**Scientist:** The target is a NIPSNAP domain-containing protein from Actinomycetota: MATVQLRRYELVPDELDAFVAWFPRIVPVREKYGFRVLFAYLDREQNQFVWAVAHDGDFEAALEVYNASPERAAVFADQPKRVAEMHLSYVEPLVG

The starting design is a nanobody: EVQLVESGGGLVQAGGSLRLSCVASGITISNEVMAWYRQPPGNERDWVATIYRSATAYADSVKGRFTVSRDNAKNTLYLQMNSLEPEDTATYYCWDFLRRIWGQGTLVTVSS

Folding the sequences together gives this model.
Amino acid sequence: MATVQLRRYELVPDELDAFVAWFPRIVPVREKYGFRVLFAYLDREQNQFVWAVAHDGDFEAALEVYNASPERAAVFADQPKRVAEMHLSYVEPLVG
Amino acid sequence: EVQLVESGGGLVQAGGSLRLSCVASGITISNEVMAWYRQPPGNERDWVATIYRSATAYADSVKGRFTVSRDNAKNTLYLQMNSLEPEDTATYYCWDFLRRIWGQGTLVTVSS
Repeated sequence: MATVQLRRYELVPDELDAFVAWFPRIVPVREKYGFRVLFAYLDREQNQFVWAVAHDGDFEAALEVYNASPERAAVFADQPKRVAEMHLSYVEPLVG
Repeated sequence: EVQLVESGGGLVQAGGSLRLSCVASGITISNEVMAWYRQPPGNERDWVATIYRSATAYADSVKGRFTVSRDNAKNTLYLQMNSLEPEDTATYYCWDFLRRIWGQGTLVTVSS
């Protein structure tokens, strides 16, 4: 059974394009630790980045390992703050 | 059909320069998240650089030496590589993030 986490980021003003240019670095690290990136959308009108990840096993255990990983640490090293607020929730897919 | 075709690789001495090209067809790259990756012999693919609109990002190992750019009229992505070092030896791939599509790669060999 896949667990799905929706991630909605309110971005710091004027950081949206830079965030999107950086974002592809995180995708392979997520995948290495067993996550699938289901979608990623850029909402320019609201200055938000909205994406979802899925995991087939114990999501919280995998997240803990991923958050502590050296690969993740390297991706976030020397990156300025680009996310002003982060809204995360576990969601149930209904369509798609 | 979306295709990405890399070119411009070759043999170059350390300290030299090369410019790689990636010609895209089936998409207009001006608003795509496009990236360069490289695969050193016997190793995994490593991210090199990304461009989205006017924003760029680079791996620490290439900052200051490599520049990603695009020519929207030619629908072509470029990677200008300066001050090349033997550790830059790899097959370089063009990548479209949204469609997860790779080009065939172009080999860069940097001799000491």

How does it sit?

**Colleague:** Every structure and outcome here is computed by prediction, with no binding measured. Numbering runs sequentially along each chain, not by an antibody scheme.

The nanobody lies against a helical stretch of the target. Its CDR2 residue Tyr52 rests on target Asp17, Val20, Ala21 and Leu42 and hydrogen bonds to Arg44. In CDR3, Phe97 meets target Phe23, Pro24 and Val27, while framework Trp47 leans on target Arg25.

**Scientist:** What does Y58F in CDR2 do?

**Colleague:** It ranks lower than the start. Binder Tyr58 has no consistent target contact, yet without its hydroxyl the nanobody cannot be placed reliably. The contacts don't explain why.

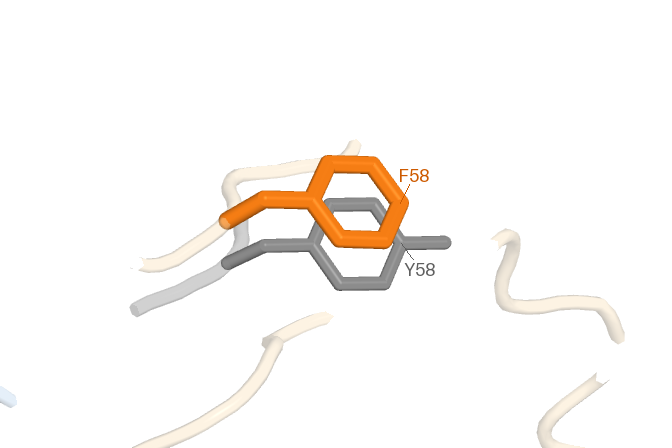
Y58F, with the old side chain gray and the new one orange; target residues, blue in close-ups, are too distant to appear here. Dashes in these pictures mark polar contacts in a single prediction; the description keeps to bonds found in a majority of the models.

**Scientist:** And the same substitution at position 52, Y52F?

**Colleague:** That variant ranks far lower, with no dependable binding arrangement. Phenylalanine keeps the ring but lacks the hydroxyl, which suggests that the hydrogen bond to target Arg44 helps anchor the loop.

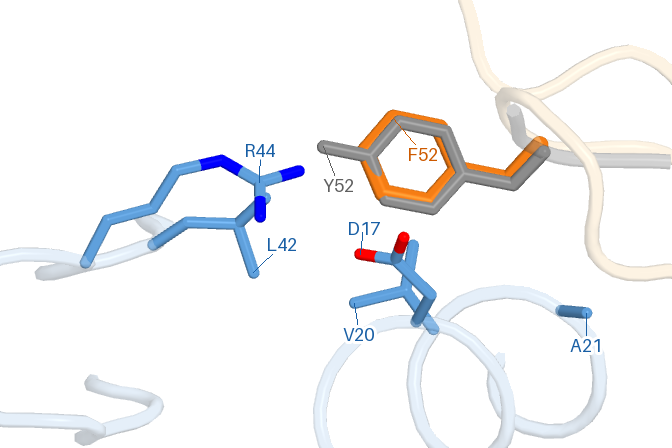
Y52F beside target Asp17, Val20, Ala21, Leu42 and Arg44.

**Scientist:** What about Y52N together with W95F and F97Y in CDR3?

**Colleague:** The combination is predicted to be very harmful, and its placement is uncertain. It removes the ring at binder position 52 while altering Trp95 and Phe97, which both lie against target Pro24. No single substitution can be blamed.

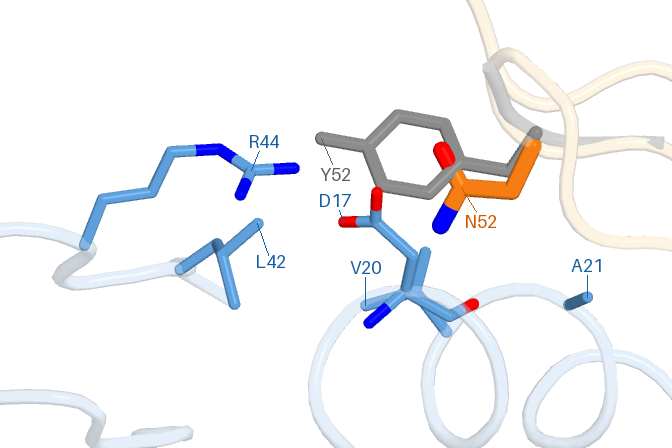
Y52N laid onto the earlier design's pose, with target Asp17, Val20, Ala21, Leu42 and Arg44.

**Scientist:** How does A55P fare?

**Colleague:** It ranks lower. Binder Ala55 touches target Asp17, whereas the variant has no clear docking position. Proline restricts the backbone and removes an amide hydrogen, so it may distort CDR2.

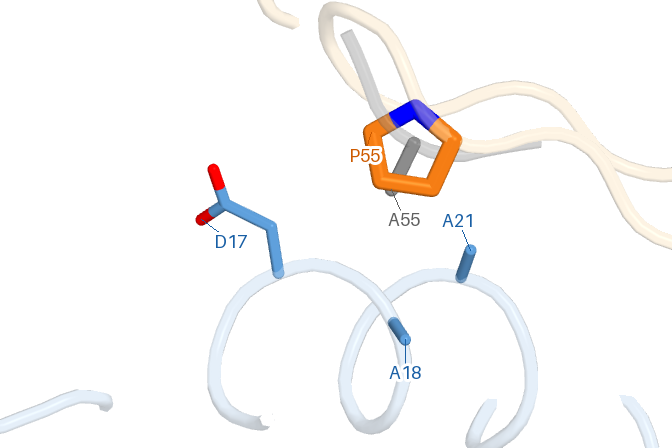
A55P near target Asp17, Ala18 and Ala21.

**Scientist:** What happens with Y52R?

**Colleague:** It ranks far lower, and no trustworthy complex emerges. Arginine could in principle pair with target Asp17, but it probably covers Val20 and Leu42 less well than a ring, and brings positive charge near Arg44.

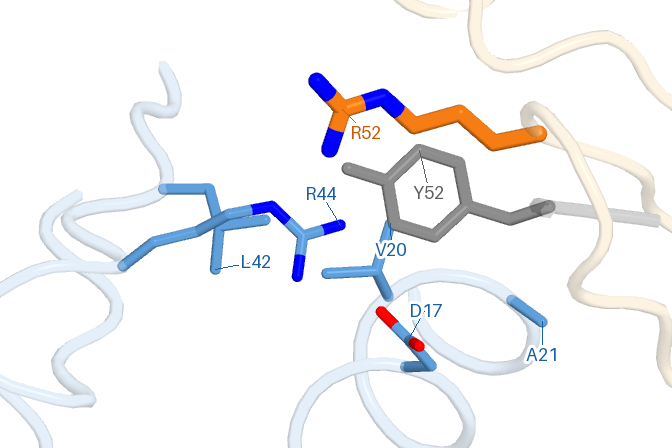
Y52R among target Asp17, Val20, Ala21, Leu42 and Arg44.

**Scientist:** And Y52Q?

**Colleague:** This too is predicted to be very harmful, leaving the pose unresolved. Glutamine offers hydrogen bonding without a ring, and phenylalanine the reverse. This patch seems to need both, in tyrosine's geometry.

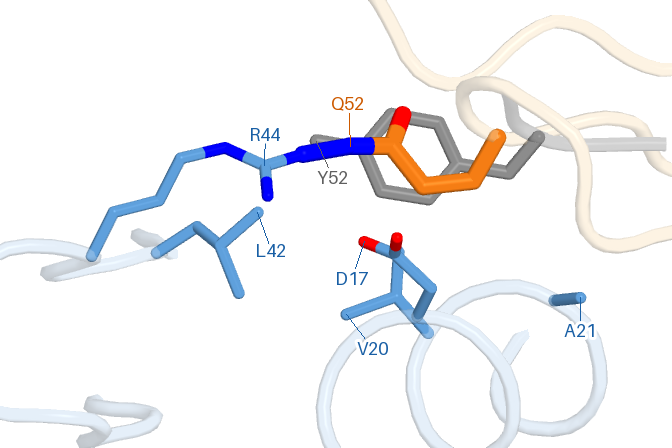
Y52Q with target Asp17, Val20, Ala21, Leu42 and Arg44.

**Scientist:** What does F97L do in CDR3?

**Colleague:** It ranks higher and replaces the start as the working design. Leucine stays against target Phe23 but gives up Pro24 and Val27. Elsewhere, binder Glu44 gains a salt bridge to target Lys32, so the benefit may come from how the whole nanobody settles.

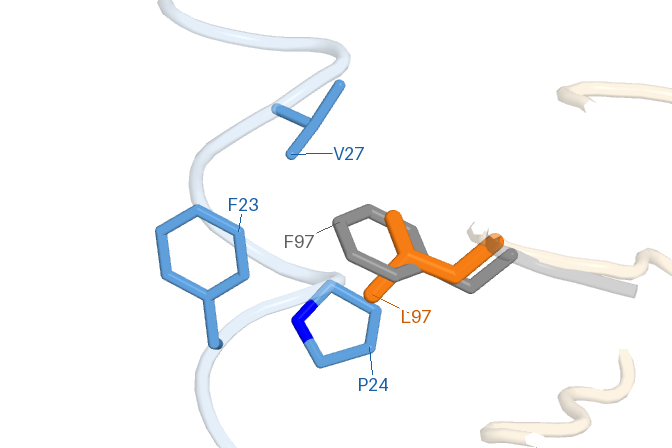
F97L facing target Phe23, Pro24 and Val27.

**Scientist:** Suppose V33N, A57L and R100S are added to that.

**Colleague:** The variant ranks far lower and has no reliable placement. In the working design, CDR1 Val33 touches target Pro24, CDR2 Ala57 touches target Ala21, and CDR3 Arg100 hydrogen bonds to the backbone of target Val37. Added polarity, added bulk or lost reach, respectively, could be responsible.

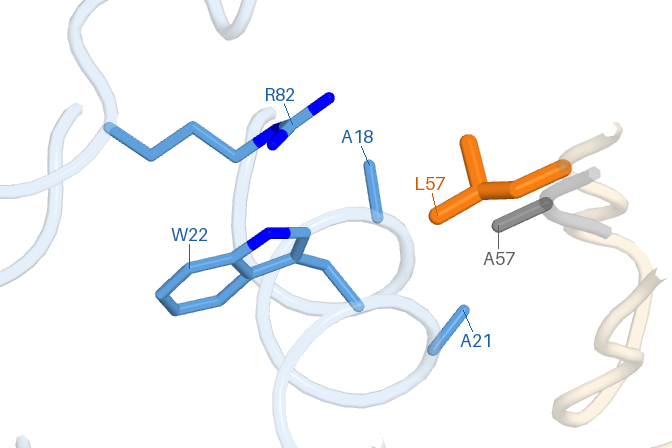
A57L near target Ala18, Ala21, Trp22 and Arg82.

**Scientist:** What about L97M?

**Colleague:** It is predicted to be helpful and is carried forward. Methionine keeps the contact with target Phe23 and regains Pro24. Its flexible, unbranched chain may follow this nonpolar surface more easily than leucine does.

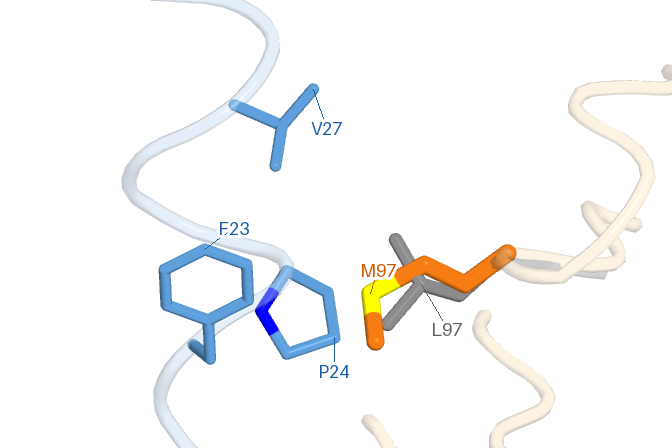
L97M beside target Phe23, Pro24 and Val27.

**Scientist:** And R100L?

**Colleague:** That ranks lower, so Arg100 stays. Leucine's side chain cannot make arginine's hydrogen bond to the backbone of target Val37, and it finds no lasting contact instead. Binder Tyr52 also loses its contact with target Ala21, and either loss could contribute.

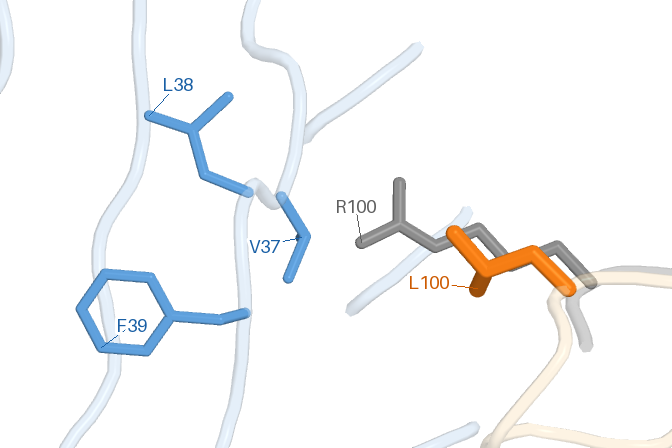
R100L with target Val37, Leu38 and Phe39.

**Scientist:** How does A57R in CDR2 compare?

**Colleague:** It ranks far below the working design. Binder Ala57 sits against target Ala21, but with arginine the pose becomes uncertain. A long, positive side chain may be hard to accommodate on a surface that already carries target Arg25.

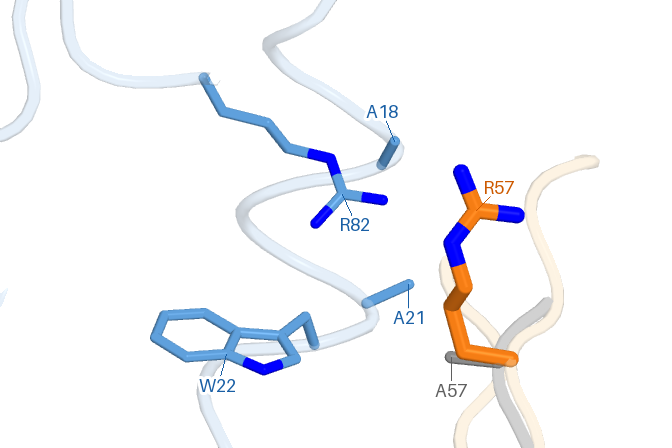
A57R laid onto the earlier design's pose, with target Ala18, Ala21, Trp22 and Arg82.

**Scientist:** What comes of T56V, A57D and M97Y together?

**Colleague:** This variant ranks far higher and becomes the working design. Binder Asp57 keeps the contact with target Ala21, adds Trp22 and forms a salt bridge with Arg25. Binder Tyr97 holds target Pro24 but not Phe23, and Val56 loses threonine's faint contact with target Ala21.

Nearby, the backbone of binder Tyr58 gains a hydrogen bond to target Arg25, while binder Arg53 and Ala55 gain packing against target Asp17 and Ala18, respectively. In exchange, binder Tyr37 lets go of target Pro24 and Pro28, and binder Thr50 loses a hydrogen bond to the backbone of target Ala21. The new charge pair is a plausible contributor, but this variant cannot separate the substitutions.

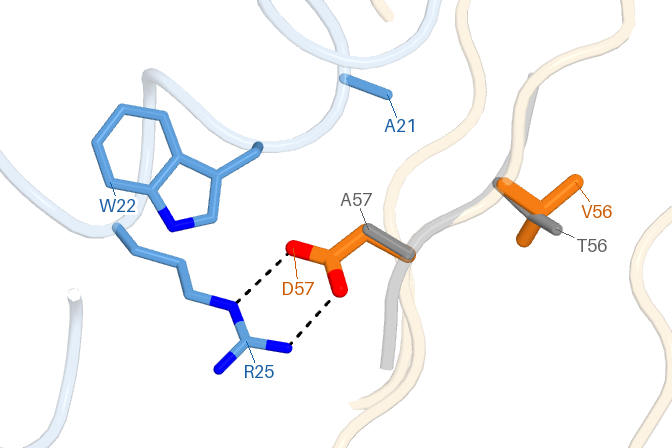
A57D and T56V with target Ala21, Trp22 and Arg25.

**Scientist:** From there, what about Y52F, R53K and A55K?

**Colleague:** Together they are predicted to be very harmful. Binder Phe52 keeps most of its packing but loses target Ala21 and the hydrogen bond to Arg44. Binder Lys53 preserves a salt bridge to target Asp17, and Lys55 still touches target Asp17 and Ala18. Binder Tyr97 comes off target Pro24, and new contacts elsewhere do not compensate. The missing hydroxyl is a reasonable suspect, given Y52F alone, though the lysines may contribute.

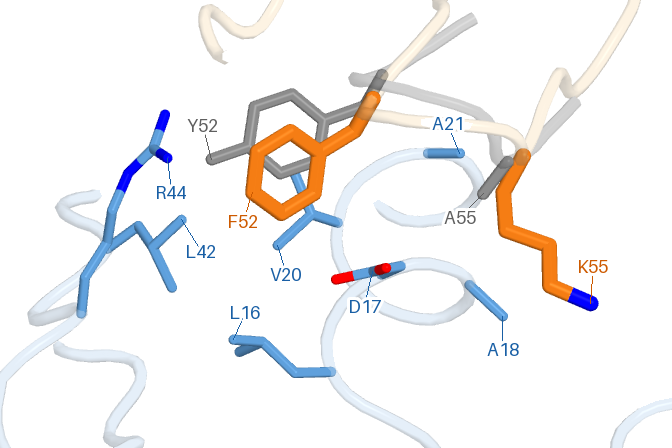
Y52F and A55K with target residues including Asp17, Ala18, Val20, Leu42 and Arg44.

**Scientist:** And A55S, D57T and Y97Q?

**Colleague:** That set ranks far lower, without a dependable pose. Threonine lacks the charge that pairs binder Asp57 with target Arg25. However, the side chains facing target Asp17, Ala18 and Pro24 change too, so the cause is unresolved.

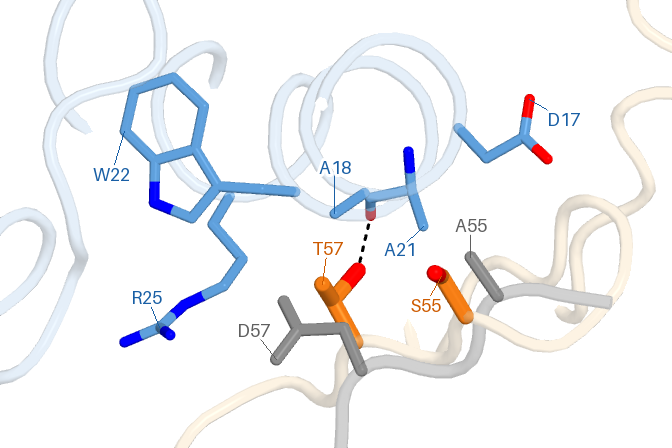
D57T and A55S beside target Asp17, Ala18, Ala21, Trp22 and Arg25.

**Scientist:** What does Y97Q do alone?

**Colleague:** It ranks lower. Glutamine still reaches target Pro24, so the contacts give no clear reason. Tyrosine's flat face may simply cover the proline ring better.

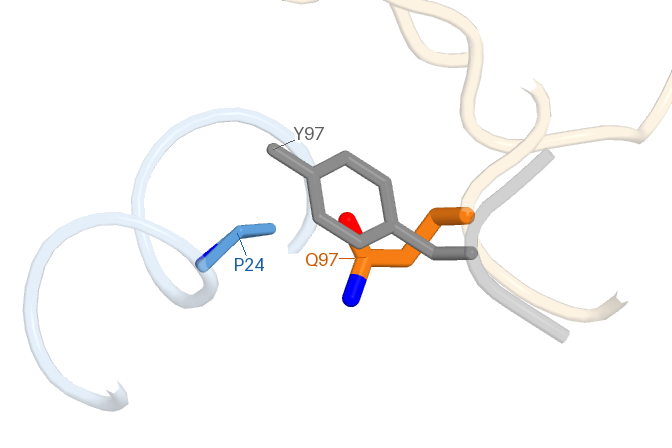
Y97Q next to target Pro24.

**Scientist:** And D57G alone?

**Colleague:** The prediction is that it is very harmful. Glycine only grazes target Ala21, losing Trp22 and the salt bridge to Arg25. The backbone hydrogen bond from binder Tyr58 to that arginine goes too, and gains at binder Asn31, Val33 and Trp47 do not offset the losses. This isolates Asp57 as important to the working design, probably through both charge and packing.

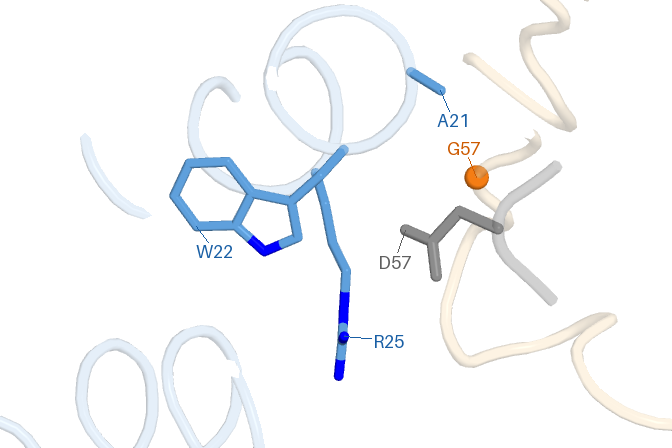
D57G with target Ala21, Trp22 and Arg25.

**Scientist:** What is the effect of T50G in CDR2?

**Colleague:** The variant ranks far lower. Binder Thr50 rests on target Ala21, which glycine scarcely reaches, and the nanobody shifts. Binder Asp57 and Tyr58 lose their links to target Arg25, and binder Asp60 approaches the similarly charged target Asp78. Threonine appears to support the position in which its neighbours make their polar contacts.

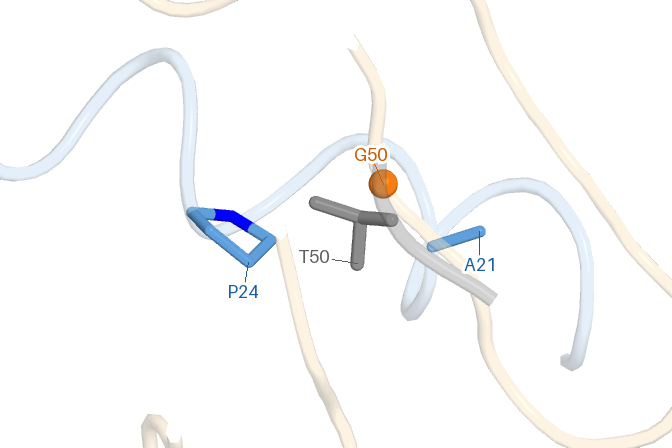
T50G near target Ala21 and Pro24.

**Scientist:** How about V33N, A55S and Y97F?

**Colleague:** They rank far lower as a set. Binder Asn33, like valine, only brushes target Val20 and Pro24. Binder Ser55 keeps target Asp17 but loses Ala18, and binder Phe97 stays on target Pro24. Such modest contact changes don't account for so large a drop.

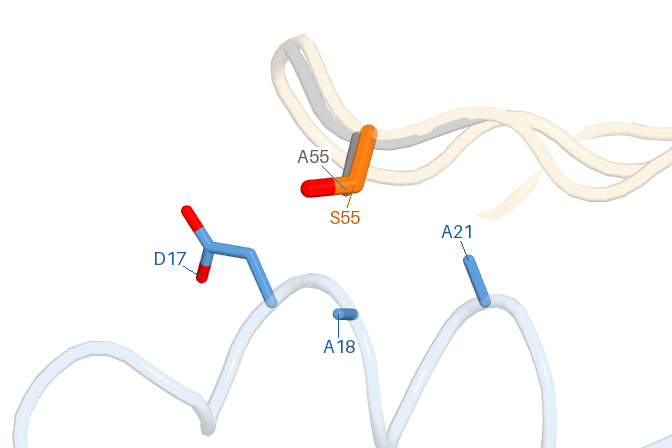
A55S beside target Asp17, Ala18 and Ala21.

**Scientist:** Which design comes out best overall?

**Colleague:** The one carrying T56V, A57D and F97Y relative to the start, which it ranks far above. Its interface is confidently predicted, and its sequence is: EVQLVESGGGLVQAGGSLRLSCVASGITISNEVMAWYRQPPGNERDWVATIYRSAVDYADSVKGRFTVSRDNAKNTLYLQMNSLEPEDTATYYCWDYLRRIWGQGTLVTVSS

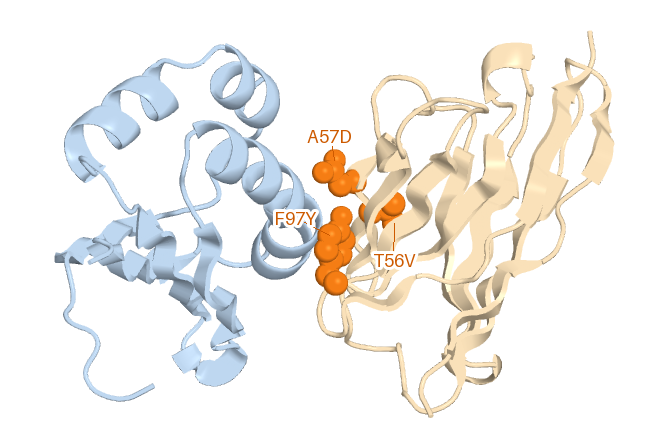
The whole final complex, with the target pale blue, the binder pale orange and side chains that differ from the start as orange spheres.

**Scientist:** So what does this target want from a binder?

**Colleague:** The predictions favor an interface carried mainly by CDR2. Binder position 52 calls for tyrosine, with a ring against target Val20 and Leu42 and a hydroxyl for Arg44. Position 57 does best with aspartate, touching target Trp22 and pairing with Arg25, which binder Trp47 and the Tyr58 backbone also engage. Binder Thr50 provides support on target Ala21, while Arg53 and Ala55 meet target Asp17.

In CDR3, position 97 suits a side chain with nonpolar surface for target Phe23 or Pro24. Methionine outranks leucine and tyrosine outranks glutamine, though tyrosine's advantage over methionine is never isolated.

The predictions argue against replacing binder Tyr52, even with phenylalanine, and against arginine or glycine at 57, glycine at 50, proline at 55, phenylalanine at 58 and leucine at 100.